A single phenylalanine stands out among the mostly small or polar residues at the site examined here, on a BolA-family transcriptional regulator from Roseibium hamelinense. The binder is a 118-residue nanobody. All complexes are modelled, and the binding outcomes drawn from them are predictions, not measurements.

Target sequence: MSVKKTIETKLQEQFAPVHLNVIDESENHRGHGGWREGGETHFRVQIASTAFDGMSRVNRHRAINDVLAQELQDGVHALAIEARSPDEPDTRIR

Starting nanobody: EVQLVESGGGLVQPGGSLRLSCAASGYTISKLAVGWYRQAPGKGREFVAAIDNRGRTNYADSVKGRFTISRDNSKNTVYLQMNSLRAEDTAVYYCAAGIPGRPGAAYWGQGTQVTVSS

Co-folded model of the target and the binder:
């Protein structure tokens, strides 16, 4: 089972998101700390869930990092987190 | 507290249809995004469909065009209409929701079995 699929499964189970996109961005970080050949070291997480309603950005990031603590220990070096309530604008332009 | 109960599962022939219900209690679904997930024997749970509090929908590619998620806030219920069922749709179907302010504690139903078989 891939690290990407494991991340997807954990976030689905813990947040029941209406939108979830887990992107392996490891190639963008070739040569940086934590990078390794074969990928799956740097992920972008785009997630929308009503669980985030009323939460600060910091607390949303903390919640996601807590859920993915094992993956962060095992080989995922970095997460770029875009966590929103479904009522918030999707500002993902990049 | 918050409870989600799935119903409507059963045995159906390939090409058939079923409608699943996810009835909520202890919280109004008008403020929730609700998702459907399924788990086949020996596999992890996979995403099927979701509907947010404004009615926007999202579907897994494997079910697009065959499944329709909807909500009826007056009945505190979310539905999954499943058409053109295939053997690979056989699974236990769960509904789930993230409750505002309770991250990492999504509420899940107990599941309803769907079996597509001749």
């Amino acid at each position: 089972m891939s690290v990407k699929k494991t991340i997807e499964t954990k976030l689905q189970e813990q947040f029941a998101p209406v939108h979830l996109n887990v992107i392996d961005e490891s190639e963008n970080h070739r040569g940086h700390g934590g990078w390794r050949e074969g990928g799956e070291t740097h992920f972008r997480v785009q997630i929308a869930s009503t669980a985030f309603d009323g939460m600060s950005r910091v607390n949303r990031h903390r919640a996601i990092n807590d859920v993915l603590a094992q993956e962060l220990q095992d080989g995922v070096h970095a997460l770029a987190i875009e966590a929103r309530s479904p009522d918030e604008p999707d500002t993902r332009i990049r | 507290e918050v409870q989600l109960v799935e119903s409507g599962g059963g045995l159906v022939q390939p090409g058939g249809s079923l409608r699943l219900s996810c009835a909520a209690s202890g919280y109004t679904i008008s403020k929730l995004a609700v998702g459907w997930y399924r788990q086949a024997p020996g596999k992890g749970r996979e995403f099927v469909a979701a509907i947010d509090n404004r009615g926007r929908t999202n579907y897994a590619d494997s079910v697009k065009g065959r499944f329709t998620i909807s909500r009826d806030n007056s009945k505190n219920t979310v539905y999954l209409q499943m058409n053109s069922l295939r053997a690979e749709d056989t699974a236990v179907y769960y509904c789930a929701a993230g409750i505002p302010g309770r991250p990492g504690a999504a509420y899940w139903g107990q599941g309803t079995q769907v079996t597509v078989s001749s």

Numbering is sequential along each chain and follows no antibody scheme. In the starting model, the binder's CDR1 and CDR2 lie against target V18, with CDR2 also reaching target D87. CDR3 runs past target E13, Q14, F15, T50 and A51, making several backbone hydrogen bonds. Every edit is in the binder, and each design is compared with the parent sequence, the best one up to that point.

## Design 1: L32E, A33V, A97W

In CDR1, L32 grazes target T50, while A33 packs against target V18 and hydrogen-bonds to T50 through its backbone. A97 in CDR3 lightly touches target A16. Computed binding goes down sharply, and no reliable pose emerges. Two enlarged side chains may crowd the interface, but the three edits cannot be separated.

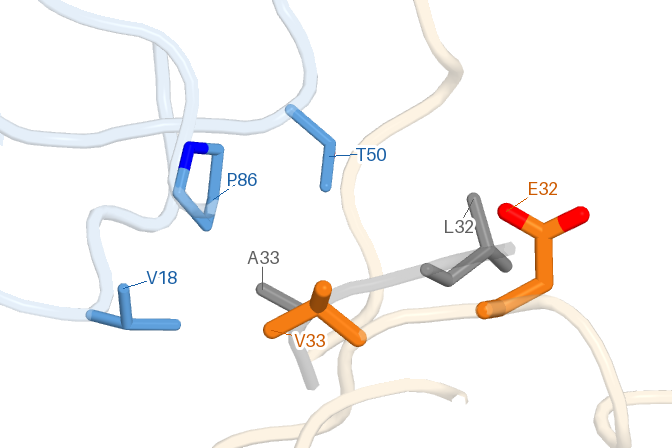
A33V and L32E near target V18, T50 and P86, with old side chains gray, new ones orange and target residues blue. Dashes in these pictures mark polar contacts in a single prediction; the text follows the consensus of the predictions, so the two can differ.

## Design 2: A33I

This edit alone enlarges the alanine that contacts target V18 and T50. The design comes out far behind in the prediction, again without a dependable pose. Isoleucine, like valine, branches next to the backbone, and this close approach to the target probably cannot accommodate that shape.

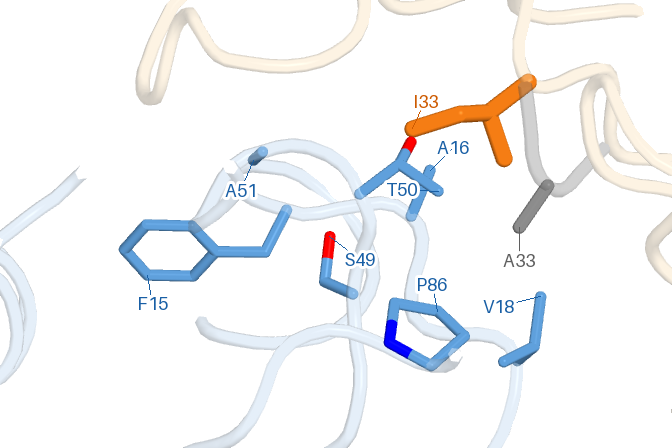
A33I among target A16, V18, S49 and T50.

## Design 3: G98A

G98 in CDR3 makes a backbone hydrogen bond to target T50. Computed binding goes up, and G98A enters the parent sequence. The alanine only brushes target F15 and T50, but binder A33 shifts its packing from target V18 to T50, and framework Y37 gains a hydrogen bond to the target A16 backbone. Replacing glycine may usefully stiffen the base of the loop.

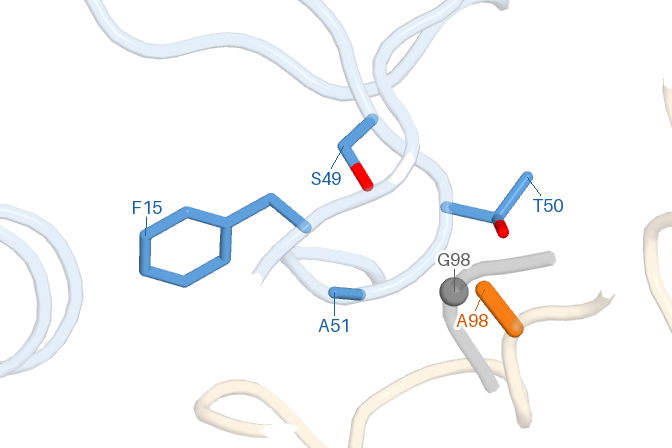
G98A beside target F15, T50 and A51.

## Design 4: I99G, P100A, G104D

All three positions are in CDR3. I99 skims target T50 and A51, P100 packs against target D53, and G104 grazes target Q14 and F15. The combination is expected to hurt badly and yields no trustworthy pose. Losing a proline and moving a glycine could reshape the loop, though no single edit can be blamed.

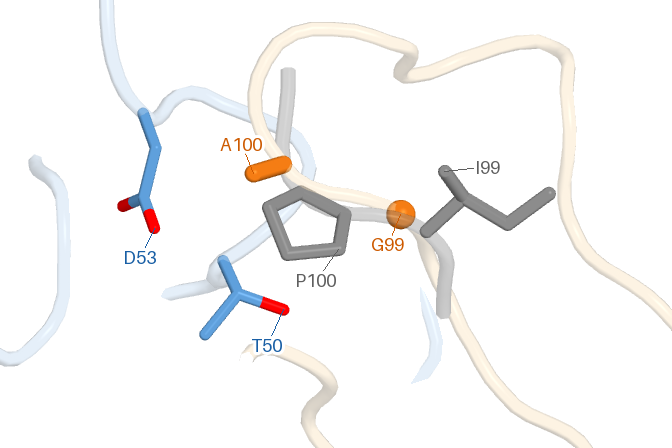
P100A and I99G with target T50 and D53.

## Design 5: G101N

G101 in CDR3 shares a backbone hydrogen bond with target T50. With asparagine here, computed binding goes down. N101 actually touches more, bonding to the backbones of target T50, A51 and D53 and packing against D53. The contacts do not explain the loss; the turn may prefer glycine's flexibility.

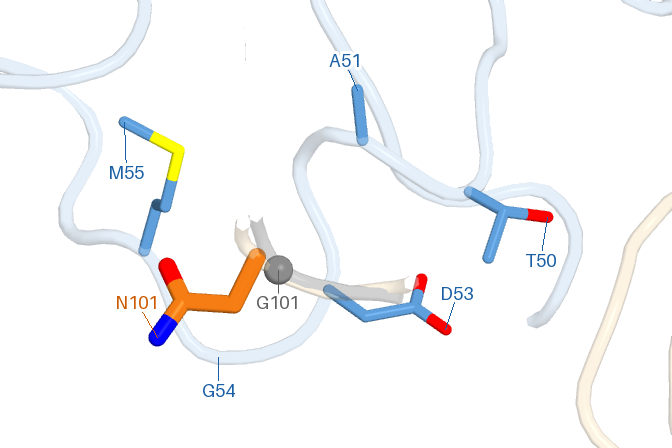
G101N near target T50, A51 and D53.

## Design 6: R102N

R102 in CDR3 meets the target through a backbone hydrogen bond with A51. The edit is expected to help and is carried forward. N102 keeps that bond, and neighbouring P103 gains a backbone hydrogen bond to target Q14. Arginine's long, charged side chain has no evident partner, so a compact polar one plausibly lets the loop settle better.

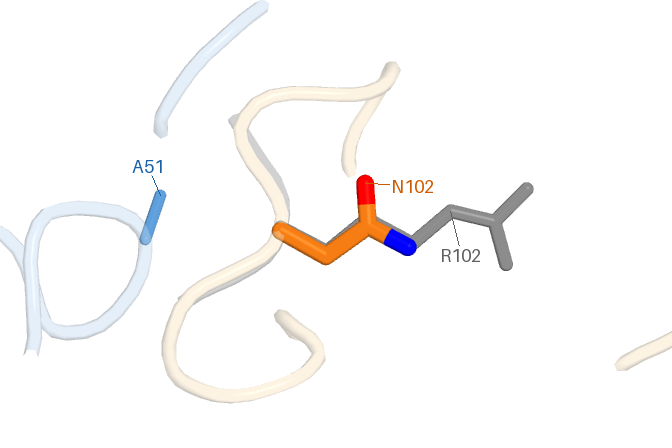
R102N next to target A51.

## Design 7: N58G, N102V

N58 in CDR2 has only a glancing contact with target P86, and N102 holds the backbone bond to target A51. The pair comes out well behind in the prediction. G58 makes no persistent contact, and V102 keeps its bond while binder P103 loses the one to target Q14. A loosened CDR2 or a branched, nonpolar residue in the CDR3 turn could be responsible.

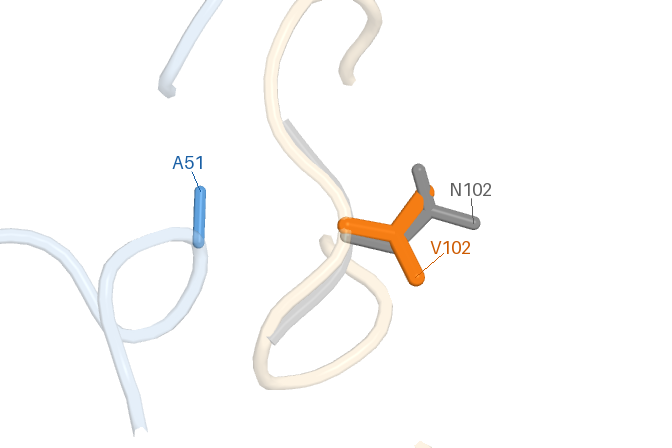
N102V next to target A51.

## Design 8: I99W, P100N, P103V

Within CDR3, I99 lightly touches target T50 and A51, and P100 grazes target T50 and D53. P103 packs against target M55 and A63 and bonds to Q14. Computed binding goes down steeply, with no credible pose. Removing both prolines may cost the loop its shape, although the bulky tryptophan could also contribute.

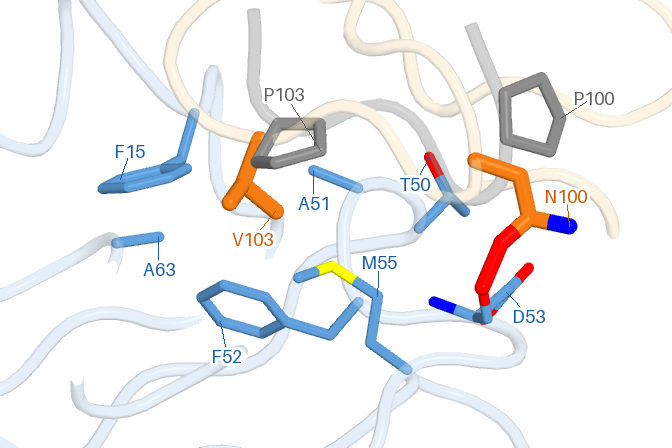
P103V and P100N with target F15, T50, D53, M55 and A63.

## Design 9: R56L, I99R

R56 in CDR2 packs against target D87 and forms a salt bridge with it, while I99 skims target T50 and A51. This design comes out ahead in the prediction and becomes the parent sequence. L56 merely brushes D87, and R99 keeps the same faint contacts as isoleucine. The salt bridge is evidently dispensable, but the contacts explain neither the gain nor which edit supplies it.

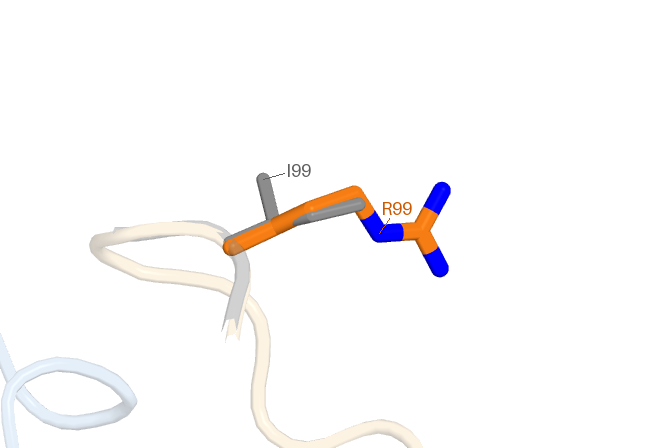
I99R, with no target residue close enough to be drawn.

## Design 10: A33N, L56D, A98P

A33 packs against target T50, L56 brushes target D87, and A98 grazes target F15 and T50. Computed binding goes up, and all three edits are retained.

The pose shifts. N33 hydrogen-bonds to target T50 and to the backbones of A16 and T50, and it packs against V18 and T50. P98 packs against target T50 and A51, while D56 only skims target V18. Binder A50 and D52 now rest on V18, and binder Y37 moves from target A16 and P17 to Q12. Asparagine's amide likely satisfies polar groups that valine and isoleucine cannot, and proline may brace CDR3, but the gain belongs to the set.

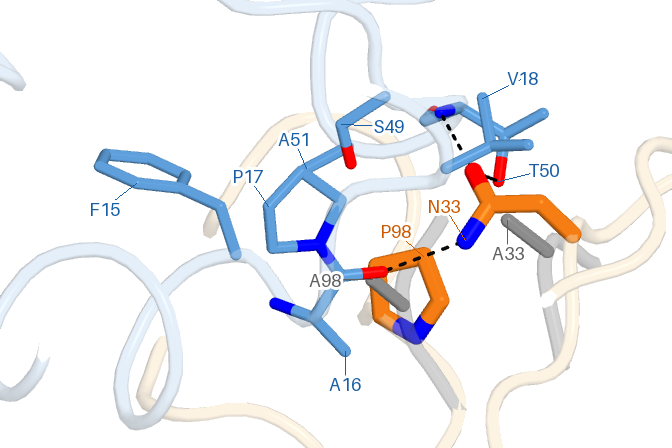
A33N and A98P near target A16, V18, T50 and A51, with the old binder laid onto the new pose.

## Design 11: A106G

A106, late in CDR3, forms backbone hydrogen bonds with target E13 and Q14. The edit is expected to hurt. G106 has no lasting contact, and binder N33 trades its packing on target V18 and T50 for A16 and S49. Glycine probably leaves this stretch too mobile.

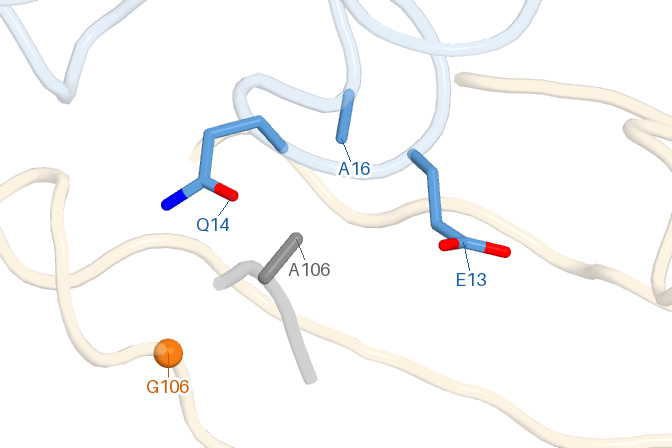
A106G beside target E13, Q14 and A16.

## Design 12: N102R, A106G

In the current pose, N102 hydrogen-bonds to target Q14, packs against F15 and M55, and pairs with the A51 backbone. A106 bonds to target E13 and Q14. The design comes out behind in the prediction. R102 makes no stable contact, and binder G101 loses its bond to target A51, consistent with the earlier preference for asparagine. G106 keeps its bonds this time, so glycine does not necessarily break them, and the share of each edit is unclear.

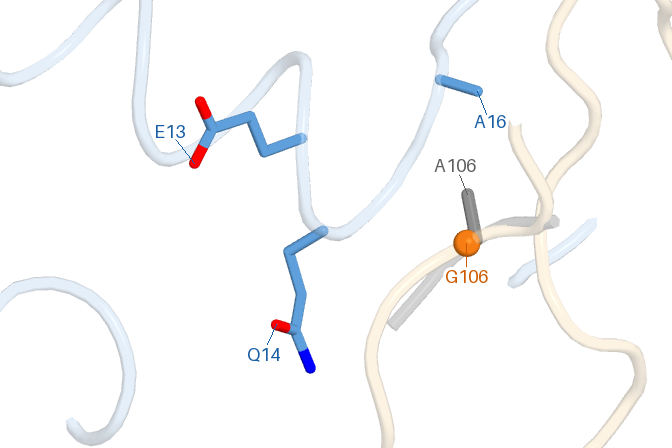
A106G with target E13, Q14 and A16.

## Design 13: I51M, A105P

I51 in CDR2 just reaches target V18, and A105 in CDR3 packs against target Q14. Computed binding goes down by a wide margin. Neither new residue holds a contact, and binder G101 and N102 lose hydrogen bonds to target A51 and Q14, respectively. Proline may distort CDR3, though an effect of methionine cannot be excluded.

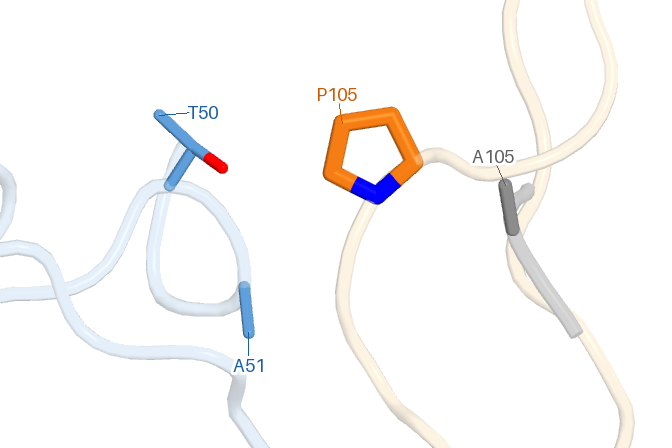
A105P with target T50 and A51, the old binder laid onto the new pose.

## Design 14: R99E

This edit reverses the charge of a CDR3 residue that only grazes target A51. It comes out behind in the prediction. E99 keeps the same light contact, but binder P98 stops packing against target T50, and N102 loses target Q14 and F15. The effect appears indirect, perhaps reflecting a negative charge in a loop that passes target D53.

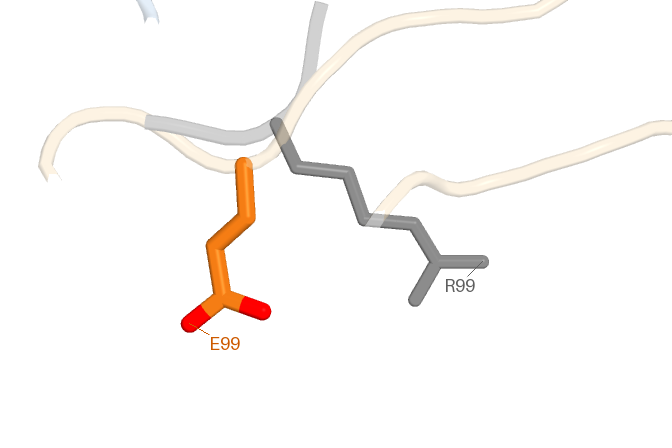
R99E, with no target residue near enough to be shown.

## Design 15: A97V

A97, at the base of CDR3, lightly touches target A16. Valine here is expected to hurt. It adds no contact of its own, while binder N33 loses packing on target T50 and N102 loses its bond to target A51. The extra bulk may nudge both loops out of position.

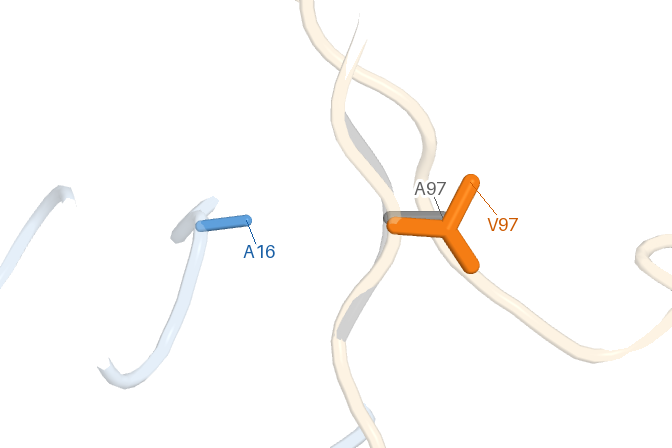
A97V beside target A16.

## Design 16: L32F, N33D, N53Y

L32 grazes target T50, N33 bonds to target A16 and T50, and N53 in CDR2 hydrogen-bonds to target D87. Computed binding goes down heavily. F32 finds no steady partner, while Y53 keeps the D87 bond and adds packing on T50 and D87. D33 still bonds to T50 but loses the A16 backbone, plausibly because aspartate's side chain cannot donate a hydrogen bond. The two new aromatic rings may also share the blame.

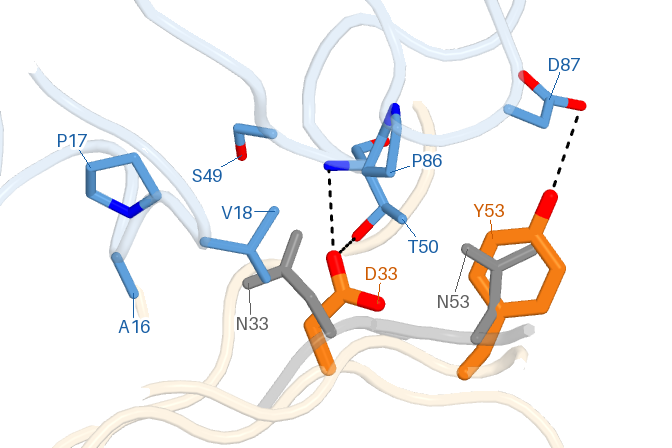
N33D and N53Y near target A16, V18, T50 and D87.

## Design 17: A106P

The edit replaces the alanine whose backbone bonds to target E13 and Q14. The design comes out far behind in the prediction. P106 packs against Q14 but makes neither bond, and binder G101 and N102 also lose hydrogen bonds. Proline lacks a backbone NH and restricts the chain, which likely disrupts the pairing.

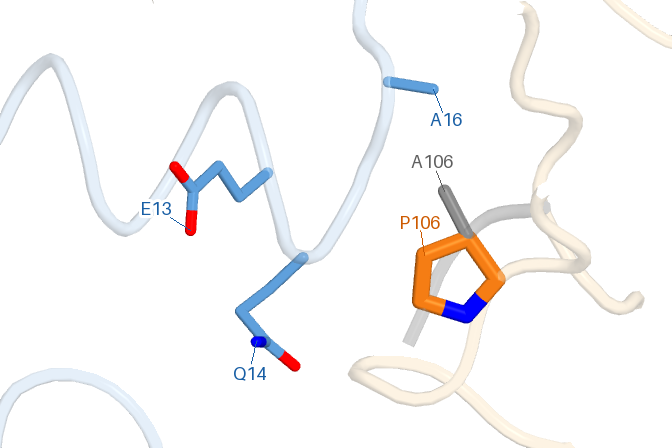
A106P against target E13, Q14 and A16.

## What the target favors

Design 10 is the best overall. It differs from the start by A33N, R56D, G98P, I99R and R102N, and it comes out far ahead of the start in the prediction, with a confidently modelled interface.

Final nanobody: EVQLVESGGGLVQPGGSLRLSCAASGYTISKLNVGWYRQAPGKGREFVAAIDNRGDTNYADSVKGRFTISRDNSKNTVYLQMNSLRAEDTAVYYCAAPRPGNPGAAYWGQGTQVTVSS

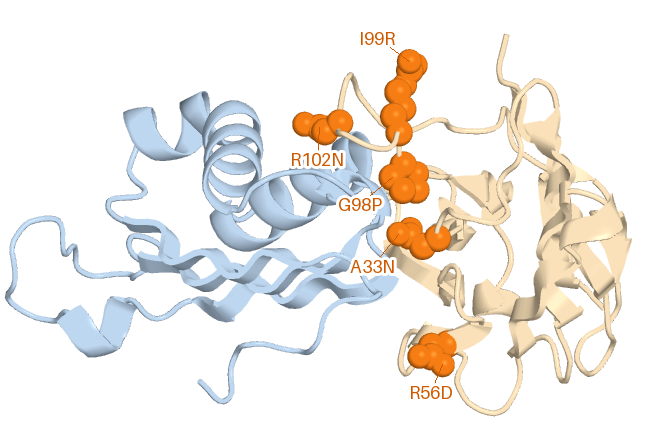
The final complex, with the target pale blue, the binder pale orange and side chains that differ from the start as orange spheres.

The predictions favor a binder that meets the target's backbone with compact residues. Asparagine at binder position 33 links target A16 and T50 while resting on V18. Asparagine at 102 reaches target Q14, F15, A51 and M55. Around these, the models prefer alanine at 97 and 106, glycine at 101, and a conformationally restricted residue at 98, where proline packs against target T50 and A51. Arginine is preferred to glutamate at 99, while position 56 needs no salt bridge.

Several unchanged residues complete the interface. Binder A50, D52 and N58 cover target V18, and binder N53 and R54 meet target D87. In the framework, Y37 packs against target Q12, and R45 and W108 engage target E13.

The predictions argue against branched hydrophobic side chains at 33 and 97, and against glycine or proline at 106. Designs that remove the proline at 100, with or without the one at 103, or add one at 105 also fare poorly, though only alongside other edits. Extra contacts at one position count for little in these models unless CDR3 keeps its fit along target E13, Q14 and A51.